A binder for ribosome-binding factor A from Lentisphaera faces a surface of mixed chemistry. Across a helical stretch, a loop and adjoining strands, greasy side chains lie among hydroxyls, charges and backbone groups. Covering the former is favorable, but burying the latter is costly unless their bonds to water are replaced.

The target sequence is: MSKDRMRSVDSTIQKELSSVFIREVFPCFECLITVTGVKTSADLRHCNVYVSVMGSNQQKEDVIRFLRDRSEEFFNHLSKRIRMKFTPVIHWHCDDTPETADRLSSLIDSIDIPSEDED

The starting design, a 63-residue minibinder, is: SPEEDERRLERRGINLAKRYRNADKKERRKIRREMRRLAKQAKDPRLARILLANIKQMENALN

Predicted structure:
């Protein structure tokens, strides 16, 4: 899979998740929440989704738990909206670093998706 | 206090984001415009950046 094709997949997933966030996530919380990055595996079976939350540590934990509890709903949305060979399983990550804009840009451009090689 | 002013901007941004779901096209455009105004007023660069990121997220969702 070429890098350009993978970036197109990541962008598509991010746009679809943005729509669901506006409908289903924003109404549930009293903090600003955004999808800051998506990195999909080359086999299209997994994607790492990075979420920025401006709020307390408790609010960040609550948002991530909410997203994880509803992973099937997000998966079903992607499967209906995206024409791909596989619909990836979503792995949610909270990005809580203080230099958010520069860090997020660097993460999107340079970060490798957490892999199975953390042995 | 400056911290209270910043929290007020943040709360306003949160309320705009929550309203976006049920807003018609004309109101959605007004919400994006107001959120940009809040981002310009924000003194905390993290707040400004997340407000701008939310505007981009809203624009992506129009398609």
């Amino acid at each position: 899979m070429s890098k350009d094709r993978m970036r197109s997949v990541d962008s598509t997933i991010q746009k679809e998740l943005s729509s669901v966030f506006i409908r289903e996530v924003f109404p549930c919380f009293e903090c600003l929440i955004t999808v800051t990055g998506v990195k999909t595996s080359a086999d299209l079976r997994h994607c790492n989704v990075y979420v920025s939350v401006m709020g307390s540590n408790q609010q960040k934990e609550d948002v991530i738990r909410f997203l994880r509890d509803r992973s099937e709903e997000f998966f079903n949305h992607l499967s209906k909206r995206i024409r791909m060979k596989f619909t990836p399983v979503i792995h949610w990550h909270c990005d809580d670093t203080p230099e958010t804009a520069d860090r997020l840009s660097s993460l999107i451009d340079s970060i490798d998706i957490p892999s199975e090689d953390e042995d | 206090s400056p911290e209270e002013d910043e929290r007020r901007l943040e709360r306003r941004g949160i309320n705009l984001a929550k309203r976006y779901r049920n807003a018609d096209k004309k109101e959605r455009r007004k919400i994006r415009r107001e959120m940009r105004r809040l981002a310009k007023q924000a003194k905390d660069p993290r707040l400004a950046r997340i407000l701008l990121a939310n505007i981009k997220q809203m624009e992506n969702a129009l398609n």

All structures and changes in binding described here are predictions, not measurements.

The binder's first helix meets target I22, R23 and the segment from F26 to L32. Its third helix runs from target M54 past T34 to K15. Each mutant is made from the running best, initially the starting design, and compared with it. Residues belong to the binder unless assigned to the target.

The first mutant, N60->L with A61->V, leaves predicted binding about the same. At the end of the third helix, valine extends the contact with target S19 to S18 and I22, while leucine trades target K15 for Q14. The wider coverage brings no net gain, and neither substitution is kept.

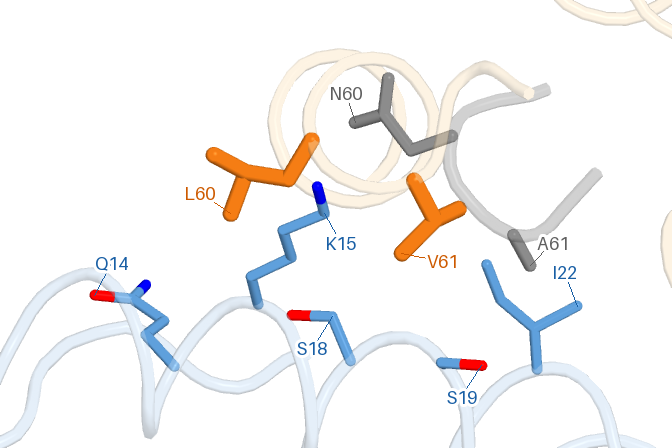
A61->V and N60->L are shown by target Q14, K15, S18, S19 and I22, with old side chains gray, new ones orange and target residues blue. Here and below, any dashes link polar atoms that lie close in one sampled model; only those that persist from model to model count as bonds in the text.

Combining K18->S, R21->Y and R49->V gives a far poorer predicted binder. Serine loses the lysine's salt bridge to target E30, and tyrosine loses a hydrogen bond to the backbone of target R23. Valine's new contacts with target L104 and I108 apparently cannot compensate.

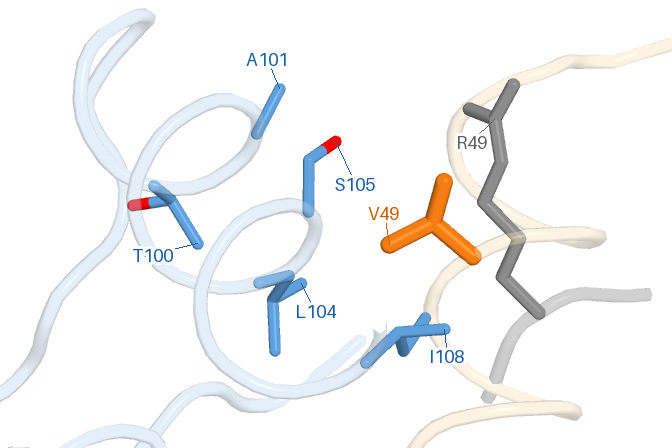
R49->V is shown near target L104 and I108.

The mutant with E10->D, Y20->Q and L51->F underperforms badly in silico. Position 10 stays peripheral, 20 still meets target I22, and 51 still meets target L32. A polar amide may suit isoleucine less than a ring does, but these unchanged partners leave the cause unclear.

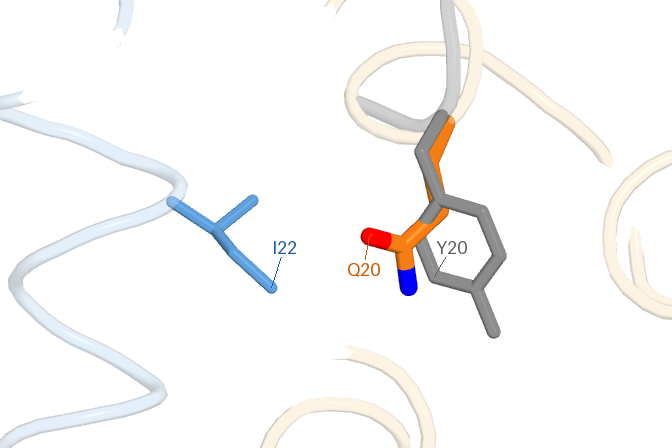
Y20->Q is shown by target I22, with the old binder laid onto the new pose.

Together, L47->M, N60->E and A61->Y are expected to reduce affinity sharply. Methionine stays against target M54, glutamate meets target K15 without forming a salt bridge, and tyrosine reaches target I22. The hydrogen bond to target T34 passes from Q57 to N54, possibly because the third helix sits differently.

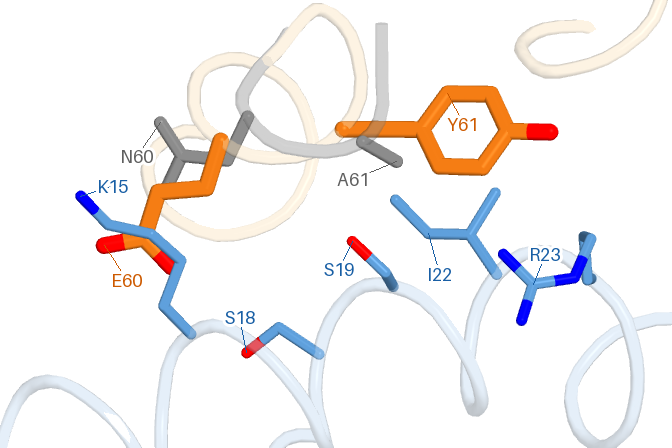
A61->Y and N60->E are shown with target K15, S19 and I22.

With R21->Y, N54->Y and Q57->H, the design comes out far behind in the prediction, and no reliable binding arrangement emerges. The original Q57 hydrogen-bonds to target T34 and the backbone of target V35. Rigid rings may fit poorly where amides face this strand.

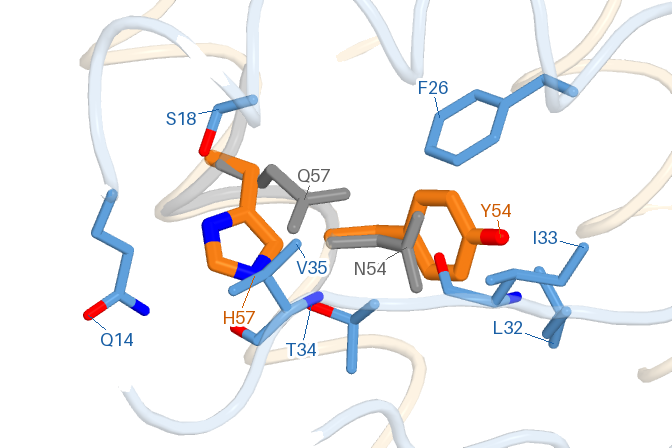
Q57->H and N54->Y are laid onto the earlier pose beside target I33, T34 and V35.

The pair K18->R and N54->D is predicted to diminish binding greatly. Arginine bonds to the backbone of target F29 but gives up the salt bridge to target E30. Aspartate bonds to target T34, though drawing a charge out of water may cost more than that bond returns.

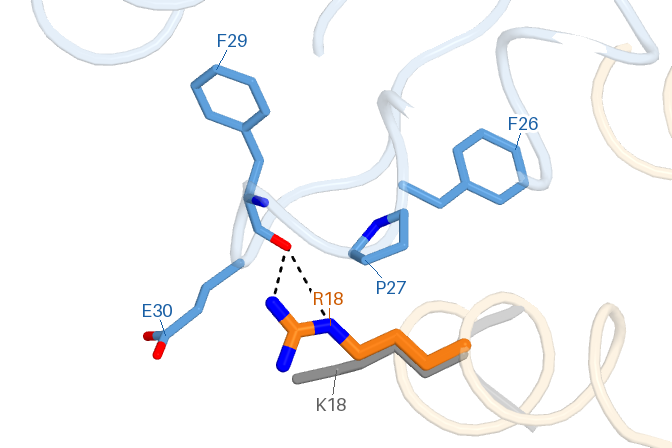
K18->R is shown near target F29 and E30, with the old binder laid onto the new pose.

A much poorer predicted binder also results from K18->V with Q57->H. The substitutions replace the salt-bridging lysine of one helix and the hydrogen-bonding glutamine of another. The binder can no longer be placed with confidence, perhaps because both attachments are disturbed.

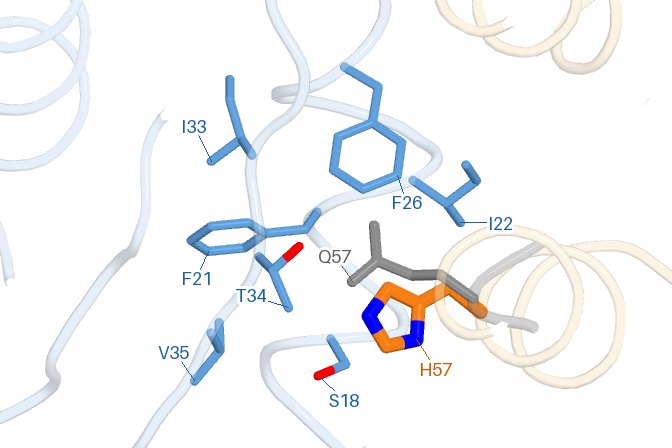
Q57->H is shown among target S18, I33, T34 and V35.

K18->I with M58->L falls far behind in the prediction, again without a dependable pose. The original M58 only grazes target I22, so suspicion rests on position 18, where isoleucine cannot pair with target E30, although the two effects are not separated.

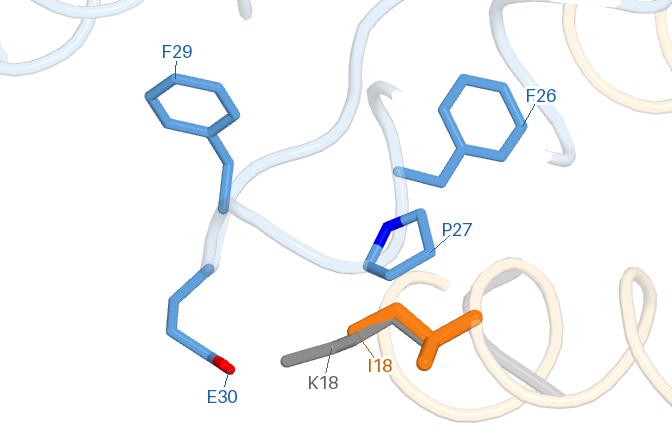
K18->I is laid onto the earlier pose by target P27 and E30.

The mutant carrying G13->A and N63->S underperforms in silico. The added methyl in the first helix touches target L32 while L51 loses that contact, suggesting competition for the same space. The terminal residue has no stable partner before or after.

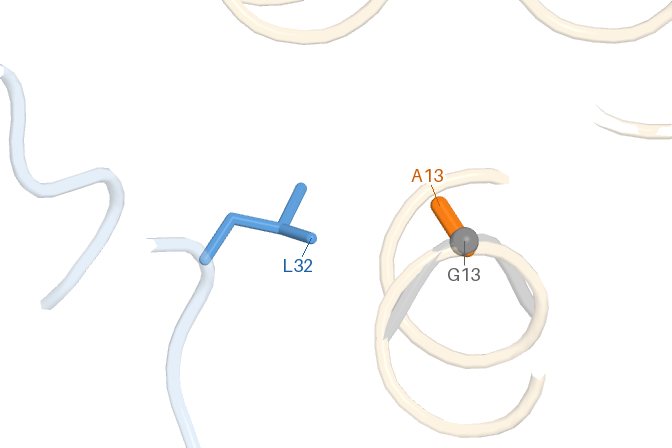
G13->A is shown by target L32, with the old binder laid onto the new pose.

R46->K with N60->I is predicted to boost binding greatly. At opposite ends of the third helix, lysine keeps the contact with target M54, despite approaching the like charge of target K60, and isoleucine keeps that with target K15. A branched hydrocarbon may suit the methylenes of target K15 better than an amide does. K18 also gains a bond to the backbone of target F29. Neither substitution can be credited alone, and both enter the new running best.

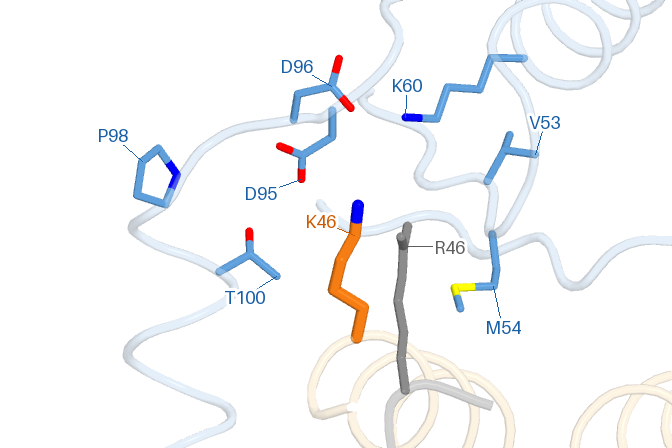
R46->K is shown with target M54 and K60.

Adding E10->R and L51->F makes a far poorer predicted binder. Arginine now lies against target M54, which the glutamate only brushed, and phenylalanine remains on target L32. K46 loses target M54 and I50 loses target V53, as though the larger side chains displace their neighbors.

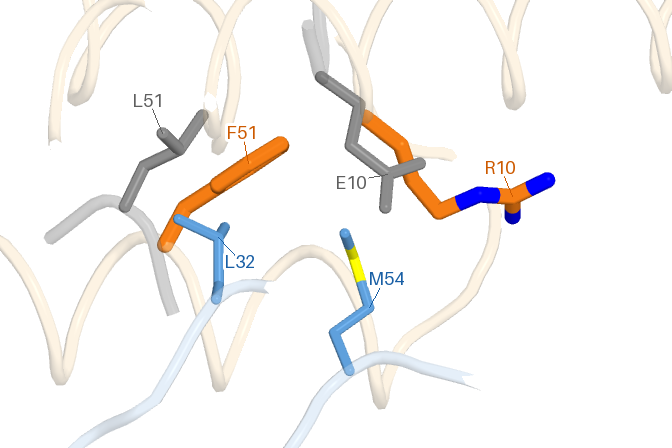
E10->R and L51->F are shown by target L32 and M54.

E10->V with A53->V is expected to reduce affinity substantially. Position 10 is left without a steady partner, while 53 still meets target T34. The binder shifts, parting K18 from the backbone of target F29 and K46 from target M54. A branched side chain at 53 may hold the helix too far from the strand.

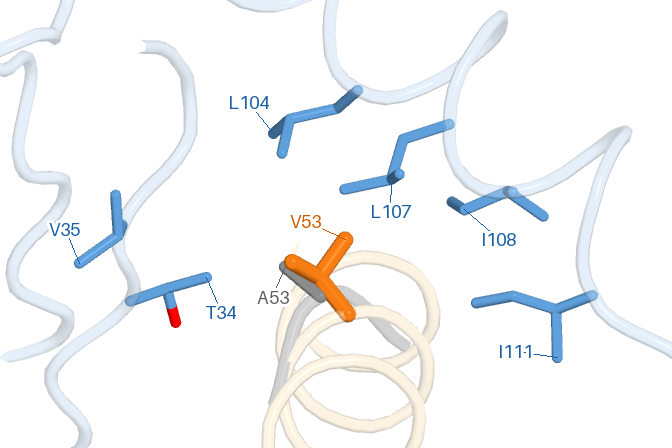
A53->V is shown near target T34 and V35.

The combination of E10->F, A17->F and L51->V underperforms severely in silico and yields no trustworthy pose. In the running best, A17 rests against target F26 and L51 against target L32. A ring may overfill the first space while valine underfills the second.

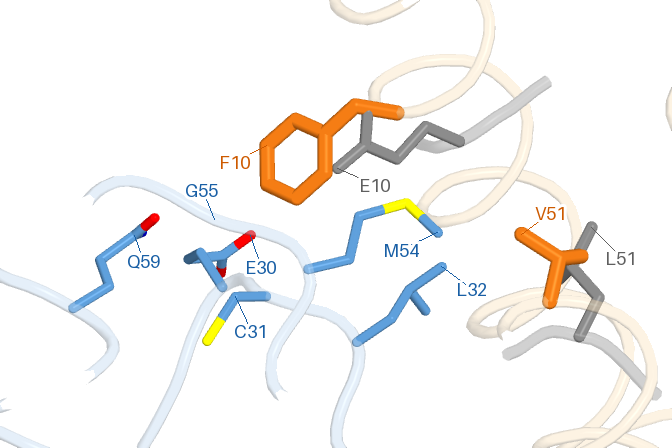
E10->F and L51->V are shown with target L32 and M54.

The mutant with R21->A, K26->R and I50->Q comes out ahead in the prediction. Glutamine preserves isoleucine's packing against target L32 and M54 and adds hydrogen bonds to target T34 and S52, plausibly satisfying hydroxyls that hydrocarbon could only cover. Alanine still touches target I22 and R23, while position 26, in the second helix, remains without a partner. Their separate contributions are unknown, and all three pass into the running best.

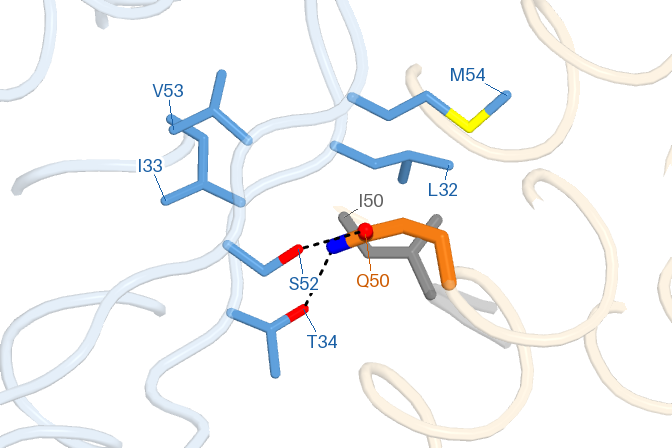
I50->Q is shown among target L32, T34, S52 and M54.

A53->G with Q57->R is predicted to diminish binding steeply. Arginine still touches target S18 but loses glutamine's hydrogen bonds to that serine and to the backbone of target I33 and V35. Unlike an amide, its side chain cannot accept such bonds. Glycine nearly loses target T34 and may also loosen the helix.

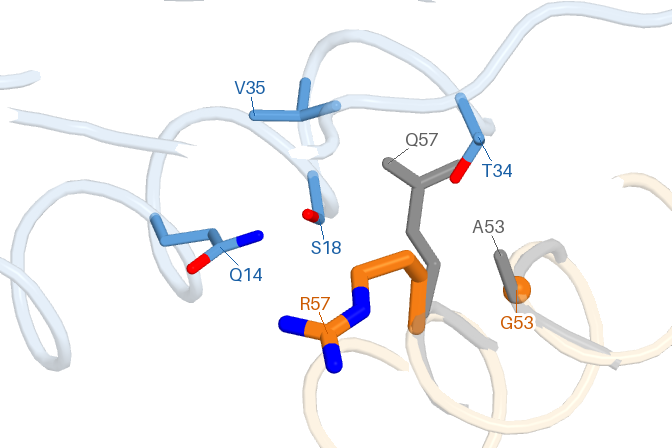
Q57->R and A53->G are shown by target S18, T34 and V35, with the old binder laid onto the new pose.

Introducing E10->D, A21->L and I60->L gives a poorer predicted binder. Position 10 remains marginal and 21 keeps its partners, but 60 moves from target K15 to Q14. K18 loses bonds to the backbone of target F26 and P27, and Y20 leaves target I22, perhaps because added bulk at 21 nudges the first helix.

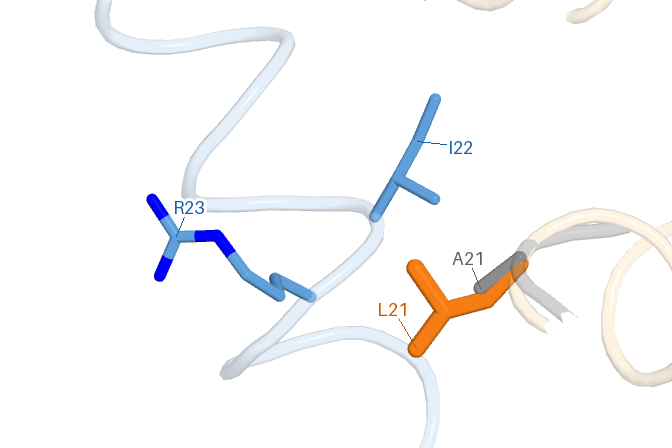
A21->L is shown by target I22 and R23, with the old binder laid onto the new pose.

The prediction puts K18->I with A61->E far behind. Isoleucine touches target P27 but can reproduce neither the lysine's backbone bonds nor its salt bridge. Glutamate brings a charge beside the nonpolar target I22, probably a further penalty, and Q57 loses its bond to target S18.

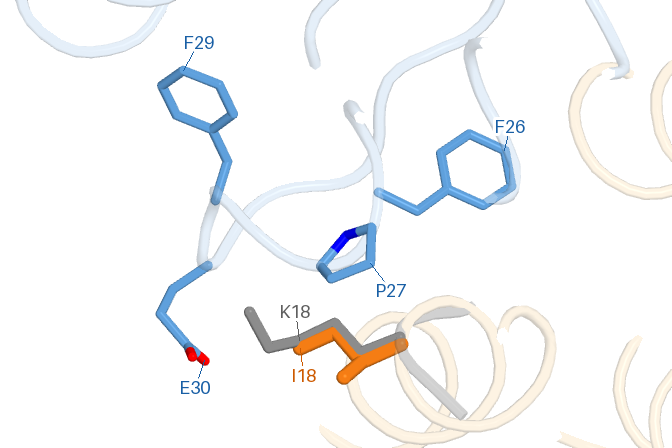
K18->I is shown by target F26, P27, F29 and E30, with the old binder laid onto the new pose.

E10->K with L47->I is expected to reduce affinity. Both new side chains settle against target M54, which their predecessors only skimmed. Meanwhile, K18 loses its bond to the backbone of target F26 and A53 leaves target T34, so closer packing at one edge may come at a cost elsewhere.

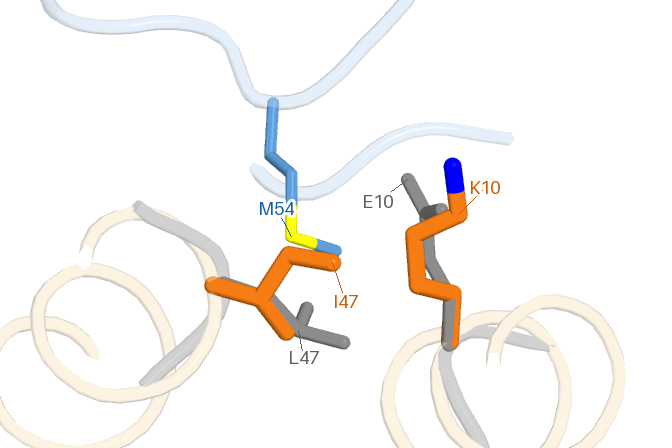
L47->I and E10->K are shown by target M54, with the old binder laid onto the new pose.

The mutant with K18->R, A21->W and D44->W underperforms by a wide margin in silico. Arginine keeps the salt bridge but loses the backbone bond to target F26. W21 stays on target I22 and R23, and W44, in a loop, finds no steady partner. The binder shifts, possibly to accommodate W21, and Q57 loses its bond to target S18.

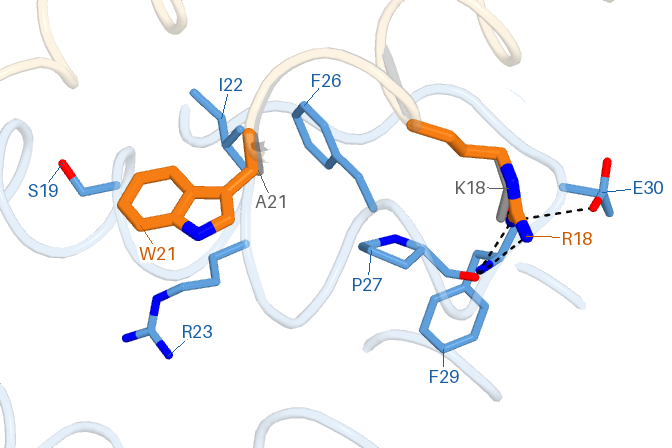
K18->R and A21->W are shown near target I22, R23, F26 and E30, with the old binder laid onto the new pose.

The best design overall carries R21->A, K26->R, R46->K, I50->Q and N60->I. It is a far better predicted binder than the start, with a confidently modelled interface.

Its sequence is: SPEEDERRLERRGINLAKRYANADKRERRKIRREMRRLAKQAKDPKLARQLLANIKQMEIALN

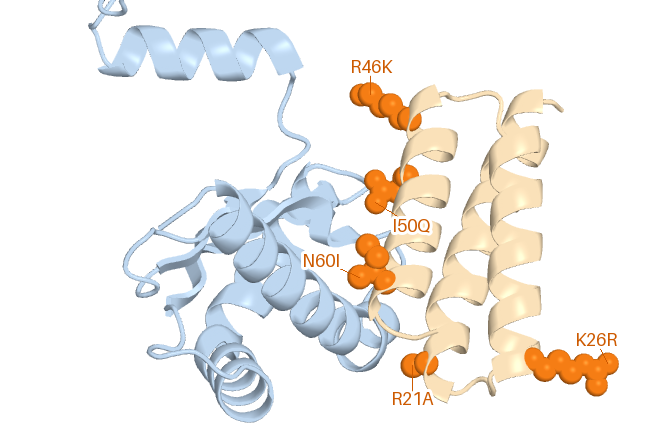
The final complex is shown with the target pale blue, the binder pale orange and side chains that differ from the start as orange spheres.

Against this target, the predictions favor well-placed polar groups surrounded by compact packing. On the first helix, they favor lysine at 18, which pairs with target E30 and bonds to the backbone of target F26, P27 and F29. Every mutant replacing it falls far behind, even with arginine, though each carries other substitutions too. Around it, I14, A17 and Y20 cover target L32, F26 and I22, respectively.

On the third helix, the predictions favor neutral amides at 50, 54 and 57, facing the hydroxyls of target S18, T34 and S52 and the strand backbone. K46, L51 and I60 supply aliphatic contact with target M54, L32 and K15, and alanine suffices at 17, 21, 53 and 61. The choices to avoid, as far as combined substitutions can show, are replacing K18 or Q57, putting large rings at 17, 21 or 51, and adding contacts at the rim at the expense of the polar bonds within.